# Nanobody mutations at the surface of YgiN

Target, the bacterial quinol monooxygenase YgiN: MVKLAILAKLEAKPGKENELAELLINALPLVQQELGTVSWYALKLGPTTFGIFDTFESEESRQTHLSGKLVAALMSAADDLFEPEPSIELAEIIAFK

Starting nanobody, numbered sequentially along its chain: QVQLVESGGGLVRTGGSLRLSCAASGSKLRFGLFKWYRQAPGLQREWIATILFNGSVDYASSVEGRFTGSRENEETVYLYLNNLEPEDTAVYYCEVFDMRTRESYWGQGTQVTVSS

Predicted structure:
Amino acid sequence: MVKLAILAKLEAKPGKENELAELLINALPLVQQELGTVSWYALKLGPTTFGIFDTFESEESRQTHLSGKLVAALMSAADDLFEPEPSIELAEIIAFK
Amino acid sequence: QVQLVESGGGLVRTGGSLRLSCAASGSKLRFGLFKWYRQAPGLQREWIATILFNGSVDYASSVEGRFTGSRENEETVYLYLNNLEPEDTAVYYCEVFDMRTRESYWGQGTQVTVSS
């Protein structure tokens, strides 16, 4: 039963929109290795704006995700692909299906 | 190269409060996370809070409502310990975790002792 989420927003640098989208698509195998990440969605919110929504059953699983390889790959790409710094919101899930 | 110094520990009576601080020097960690842990004698180290680079705080259930984390800037975080009980007696440690490299840097710890 999922209880927790992260909602992140990424703004692509001009001309880097396709590269950011490809990074997110190609990151899927990294998050598949995370047993505690129950759902993970990479979202296109606009021409230059992307999001990530993911869900967890515990604080431990959310902390493991934040220290994981997917997040490391995103943060390593920050200077090249997106600006400003990503927004990250820690959330409690109050309803789901 | 990153060095962490915790401070603010001490002896306090049950029901008392303390403010711990963790200061990083030499840090250029754009995406650094500060984490607080504690370790009581004979027990394993326990995670208690994580402070994100945007100031958001994630708490262990064991301390939620009594402890409050905050971030002053990229180099300094605080942990406010309220309504302390003898079970809170421990060495409190700060870690900064670099989300890019997945490397951790640790402080030496600060002792908190709660007397009856």
């Amino acid at each position: 039963m999922v209880k927790l989420a992260i909602l992140a927003k990424l703004e692509a640098k001009p001309g880097k929109e396709n590269e950011l989208a490809e990074l997110l698509i190609n990151a899927l195998p990294l998050v598949q290795q995370e047993l505690g990440t129950v759902s993970w969605y990479a979202l296109k919110l606009g021409p230059t704006t992307f999001g990530i929504f993911d869900t967890f059953e515990s604080e431990e699983s959310r902390q493991t995700h934040l220290s994981g390889k997917l997040v490391a790959a995103l943060m390593s790409a920050a200077d090249d692909l997106f600006e400003p710094e990503p927004s990250i919101e820690l959330a409690e899930i109050i309803a789901f299906k | 190269q990153v060095q962490l110094v915790e401070s603010g520990g001490g002896l306090v009576r049950t029901g008392g409060s303390l403010r711990l601080s963790c200061a990083a020097s030499g840090s250029k960690l754009r995406f650094g996370l500060f984490k607080w842990y504690r370790q009581a004698p004979g027990l394993q180290r326990e995670w208690i809070a994580t402070i994100l680079f945007n100031g958001s705080v994630d708490y262990a259930s064991s301390v939620e409502g009594r402890f409050t984390g905050s971030r002053e800037n990229e180099e300094t975080v605080y942990l406010y310990l309220n309504n302390l009980e003898p079970e809170d007696t421990a060495v409190y440690y700060c870690e900064v975790f670099d989300m890019r490299t997945r490397e951790s840097y640790w402080g030496q710890g600060t002792q908190v002792t709660v007397s009856s």

All structures and binding effects described here were computed from modelled interfaces rather than measured.

## Step 1: R30->I and L52->S

In the binder's CDR1, R30 formed salt bridges with target D79 and E85, while L52 in CDR2 lay against target I88 and L90. The pair of mutations was predicted to weaken binding greatly. No reliable pose emerged; losing either the charge pairing or the hydrophobic contact could have been responsible.

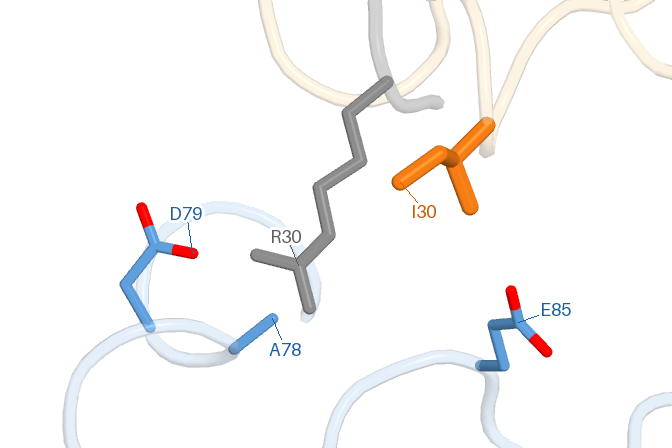
R30->I near target A78, D79 and E85, with the old side chain gray, the new one orange and target residues blue. Throughout, dashed lines are the polar contacts of just the one model drawn; a bond that most other predictions lack is treated as absent in the text.

## Step 2: V57->M and R102->G

Binder V57 only grazed target L90, whereas R102 in CDR3 hydrogen-bonded to the target's S67 backbone and lay across G68, K69 and A72. Predicted affinity was much lower. Methionine added little and glycine held no steady contact, making the lost arginine the likelier cause.

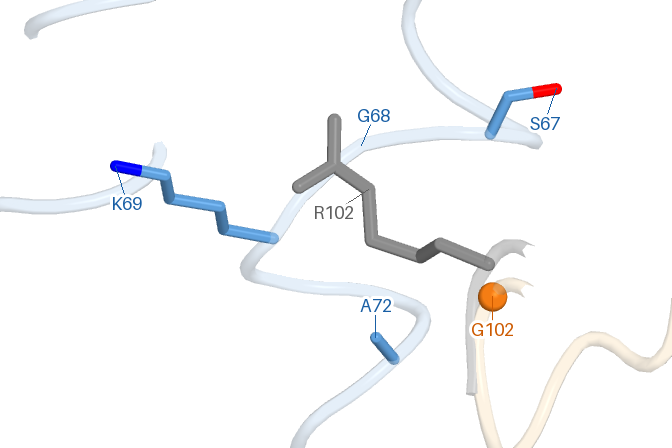
R102->G beside target S67, G68, K69 and A72.

## Step 3: L52->Y and S56->I

Binder L52 rested on target I88 and L90, and S56 brushed I88. This combination was expected to hurt badly. The variant could not be placed with confidence, perhaps because two larger side chains crowded the target's strand.

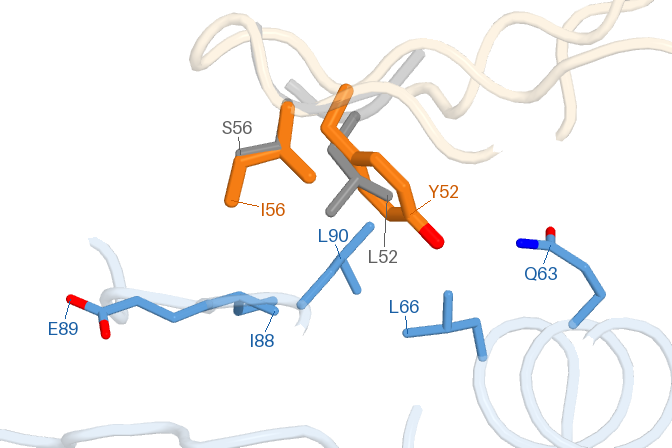
L52->Y and S56->I overlaid on the earlier pose, with target Q63, L66, I88, E89 and L90.

## Step 4: F53->Y and F97->H

Binder F53 touched target M75 and I88, and F97 in CDR3 sat against target S67. The mutations were computed to be favorable, and both entered the running best. Each ring kept its contacts, and tyrosine added a hydrogen bond to the target's P86 backbone. Binder K35 and the R100 backbone also gained hydrogen bonds, to target S67 and S76 respectively. More polar rings may have suited these partly polar surroundings.

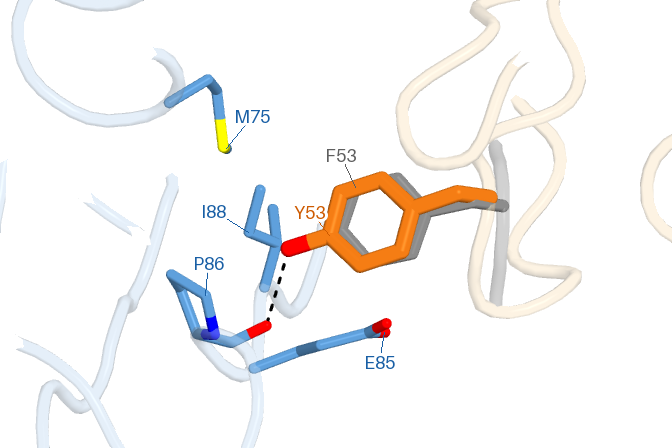
F53->Y among target M75, E85, P86 and I88.

## Step 5: R100->S and R102->G

Binder R100 lay along target M75 and S76 and formed a salt bridge with D79; R102 covered target S67 through K69, plus A72. Replacing both was predicted to be harmful. Serine retained only M75 and glycine nothing steady. Relieving the repulsion between R102 and target K69 apparently did not repay those losses.

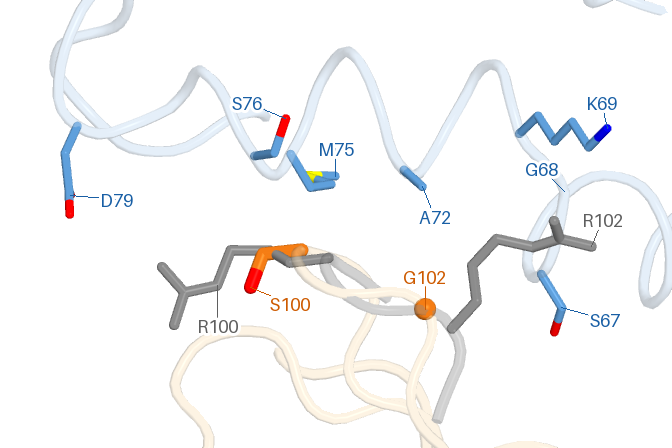
R100->S and R102->G facing target S67, G68, K69, A72, M75, S76 and D79.

## Step 6: F31->L and D58->E

Binder F31 contacted target M75, A78 and E85. D58 in CDR2 paired with target R62 and touched L90, but sat near the like-charged E59. Predicted affinity fell. Leucine reached only M75, while glutamate kept both charge interactions and lost L90, so reduced packing was a plausible cause.

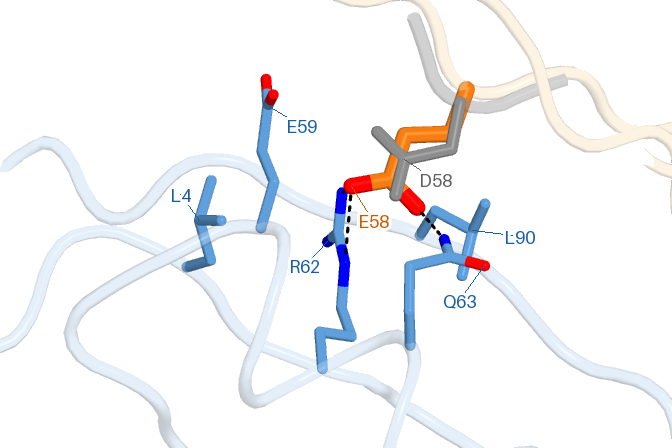
D58->E near target L4, E59, R62, Q63 and L90.

## Step 7: Y53->Q and S56->F

Binder Y53 met target M75, I88 and the P86 backbone, while S56 skimmed I88 and L90. These changes were expected to hurt. Phenylalanine settled against L90, but glutamine made no lasting contact. Either the lost ring or the added bulk may have mattered.

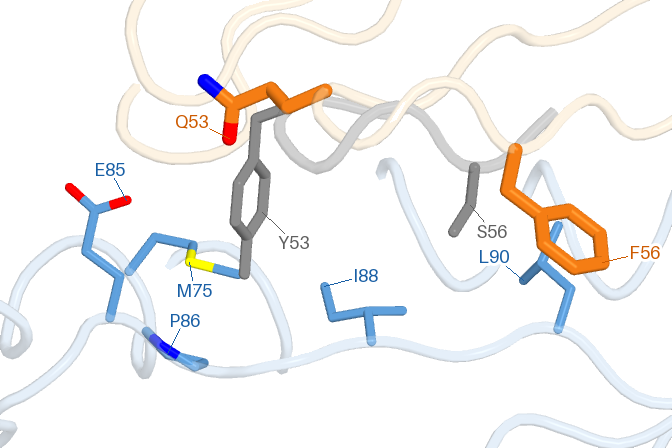
Y53->Q and S56->F with target M75, E85, P86, I88 and L90.

## Step 8: N54->V and R100->T

Binder N54 hydrogen-bonded to the target's I88 backbone, and R100 engaged target M75, S76 and D79. The result was computed to be unfavorable. Valine could not make the hydrogen bond, and threonine kept the packing but lost the salt bridge and the backbone bond to S76. Those missing polar links probably explained the decline.

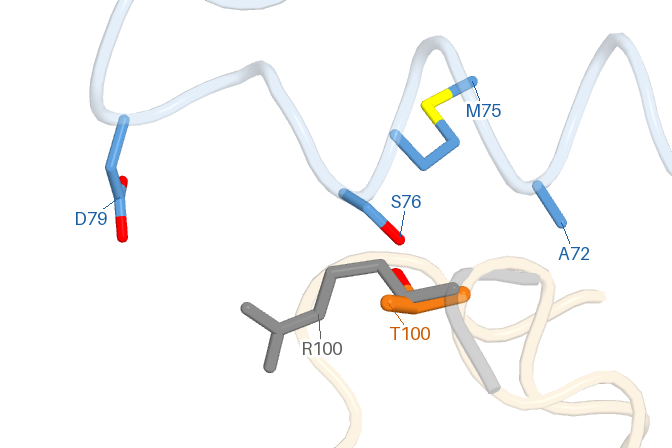
R100->T beside target A72, M75, S76 and D79.

## Step 9: K35->Q and R102->W

Binder K35 and R102 both hydrogen-bonded to target S67, with R102 also extending over G68, K69 and A72. Binding was predicted to weaken sharply, and the pose became uncertain. Disturbing both partners of S67 at once may have unsettled this region.

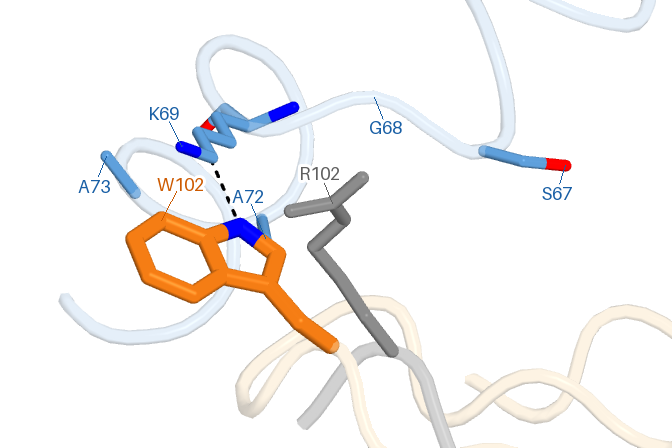
R102->W near target S67, G68, K69, A72 and A73.

## Step 10: S56->E and R100->I

Binder S56 lay at the fringe of target I88 and L90, while R100 spanned target M75, S76 and D79. The pair was computed to be strongly unfavorable. Without a dependable pose the reason stayed unclear, although isoleucine cannot form a salt bridge and glutamate would suit hydrophobic neighbors poorly.

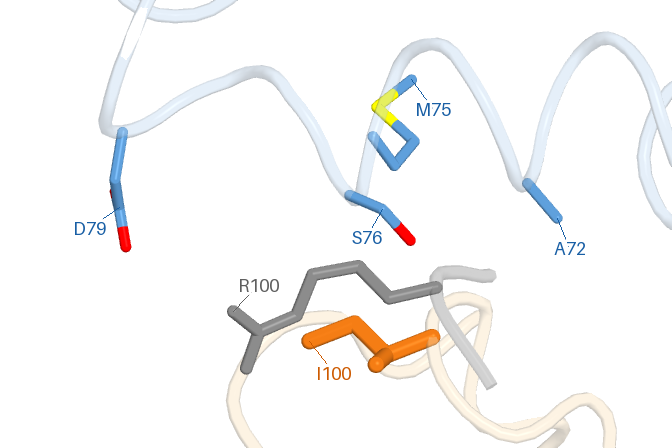
R100->I overlaid on the earlier pose, with target A72, M75, S76 and D79.

## Step 11: Y53->F and V57->T

Binder Y53 touched target M75 and I88 and hydrogen-bonded to the P86 backbone; V57 grazed target L90. The mutations were predicted to be harmless but offered no gain, so the running best stood. Phenylalanine kept the packing without the hydrogen bond, and binder S56 picked up a bond to the target's I88 backbone. The tyrosine hydroxyl thus seemed dispensable.

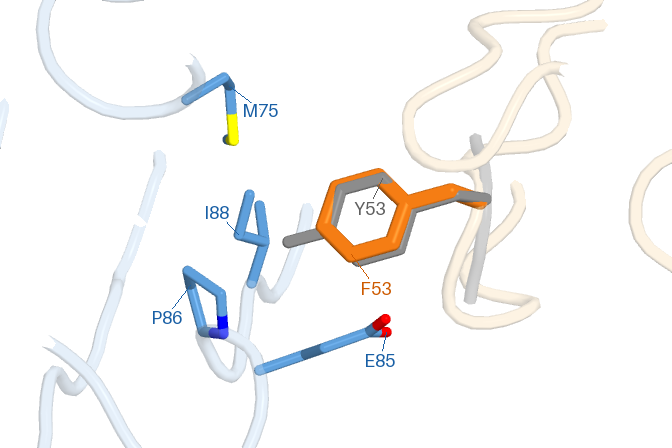
Y53->F among target M75, E85, P86 and I88.

## Step 12: F31->Y and G32->T

Binder F31 lay against target M75, A78 and E85, and its neighbor G32 had no steady contact. This pair was expected to help and was carried forward. Tyrosine kept the same partners and threonine gained none, so the contacts did not explain the improvement. Replacing glycine might have stiffened CDR1.

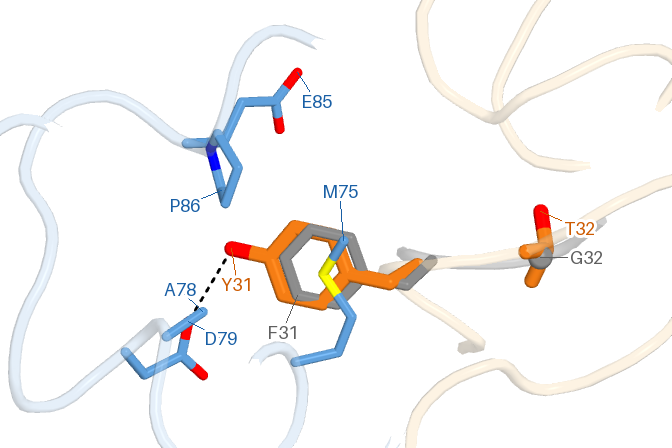
F31->Y and G32->T near target M75, A78, D79, E85 and P86.

## Step 13: L52->Y and N54->A

Binder L52 covered target I88 and L90, and N54 held the I88 backbone. Predicted affinity dropped steeply, with no trustworthy pose. Both grips on the target's strand had been altered, and tyrosine may have been too large for the leucine's place.

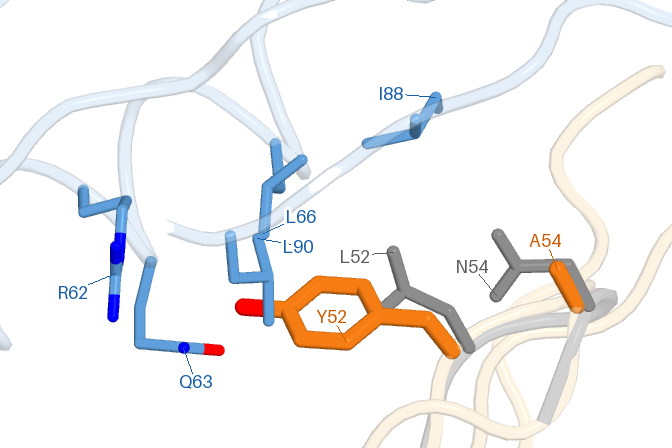
L52->Y and N54->A overlaid on the earlier pose, with target R62, Q63, L66, I88 and L90.

## Step 14: V57->L and M99->F

Binder V57 was marginal to target L90, and M99 in CDR3 rested on target M75. The changes were predicted to weaken binding. Leucine stayed peripheral, while phenylalanine reached target L66 and V71 as well as M75. However, binder W47, T50 and D58 lost contacts with target Q63, suggesting that the extra bulk shifted the fit.

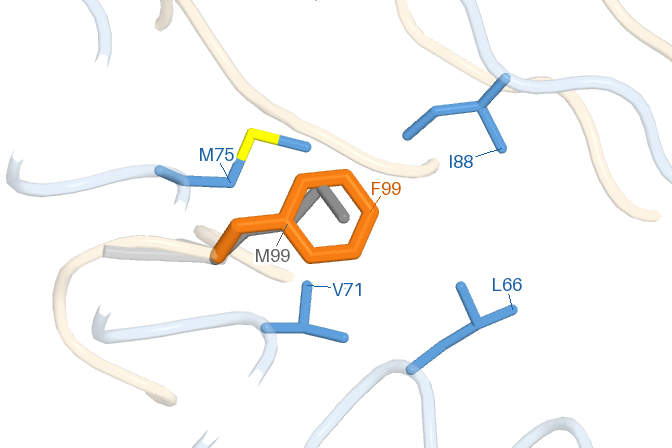
M99->F among target L66, V71, M75 and I88.

## Step 15: Y31->Q, L33->F and S56->G

Binder Y31 contacted target M75, A78 and E85, L33 touched target L66, and S56 brushed I88. Together the three were predicted to be harmful. Phenylalanine kept L66, glycine had no steady partner, and glutamine retained only M75. As with leucine earlier, position 31 covered less without a ring, a likely contributor.

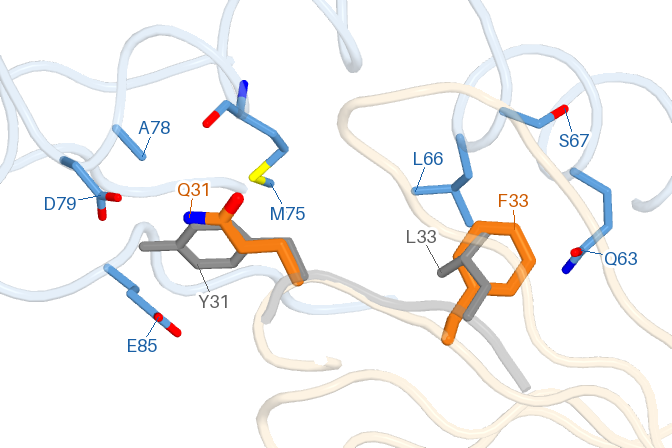
Y31->Q and L33->F with target Q63, L66, S67, M75, A78, D79 and E85.

## Step 16: Y53->N, S56->G and D58->I

Binder Y53 met target M75, E85, P86 and I88, and S56 skimmed I88. D58 engaged target R62, Q63 and L90, close to the acidic E59. Predicted affinity rose, and all three mutations joined the running best.

Asparagine and glycine made only glancing contacts, but isoleucine nestled against target E59, R62, Q63 and L90. Binder W47, in the framework, gained target E60, and L52 reached L66. Trading a salt bridge for packing without charge repulsion may have driven the gain, though D58->I was never tested alone.

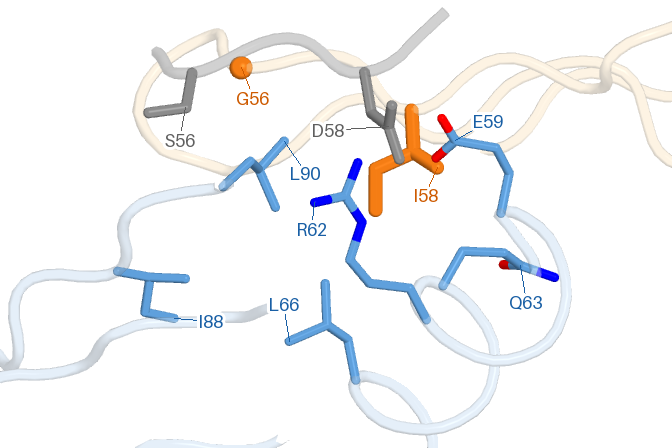
D58->I and S56->G near target E59, R62, Q63, L66, I88 and L90.

## Step 17: L52->A, I58->K and Y59->R

Binder L52 lay on target L66 and L90, I58 contacted target E59, R62, Q63 and L90, and binder Y59 grazed target E59. The set was expected to hurt severely. Alanine barely reached I88, arginine found no steady partner, and lysine kept L90 but brought positive charge near target R62. Lost packing and new repulsion probably outweighed the hydrogen bonds gained by binder N53 and N54.

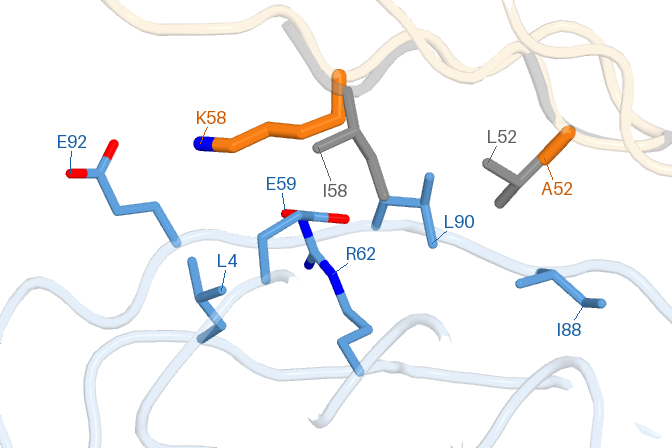
I58->K and L52->A, with the old binder overlaid on the new pose, near target L4, E59, R62, I88, L90 and E92.

## The final design

The best design came from step 16 and differed from the start by F31->Y, G32->T, F53->N, S56->G, D58->I and F97->H. Its interface was modelled with confidence, and its predicted affinity was far higher than that of the starting nanobody.

Final sequence: QVQLVESGGGLVRTGGSLRLSCAASGSKLRYTLFKWYRQAPGLQREWIATILNNGGVIYASSVEGRFTGSRENEETVYLYLNNLEPEDTAVYYCEVHDMRTRESYWGQGTQVTVSS

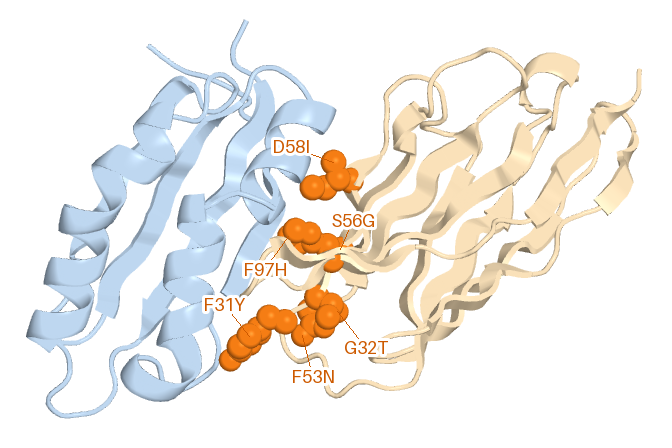
The final complex, with the target pale blue, the binder pale orange and side chains that differ from the start as orange spheres.

## What YgiN wants from a binder

Because mutations always came in groups, individual preferences remained inferences. Around target M75 through E85, the predictions favored arginines at binder positions 30 and 100 to meet the acidic residues, and an aromatic ring at 31. In the final model, that tyrosine also hydrogen-bonded to target D79.

Near target S67, they favored keeping binder K35 and R102 as hydrogen-bond donors, with histidine at 97. Toward target I88 and L90, they favored medium-sized aliphatic side chains at binder 52 and 58, and asparagine at 54 to bond with the strand's backbone. Binder W47 and T50 supported the contact with the helix bearing target Q63. Position 53 did not require a ring, and 57 contributed little contact.

The predictions disfavored variants that removed any of the three arginines, replaced L52 with something smaller or bulkier, or enlarged position 56 or 99. At binder 58, which faced both target E59 and R62, either charge met a repelling neighbor, and the predictions favored the design with neutral isoleucine.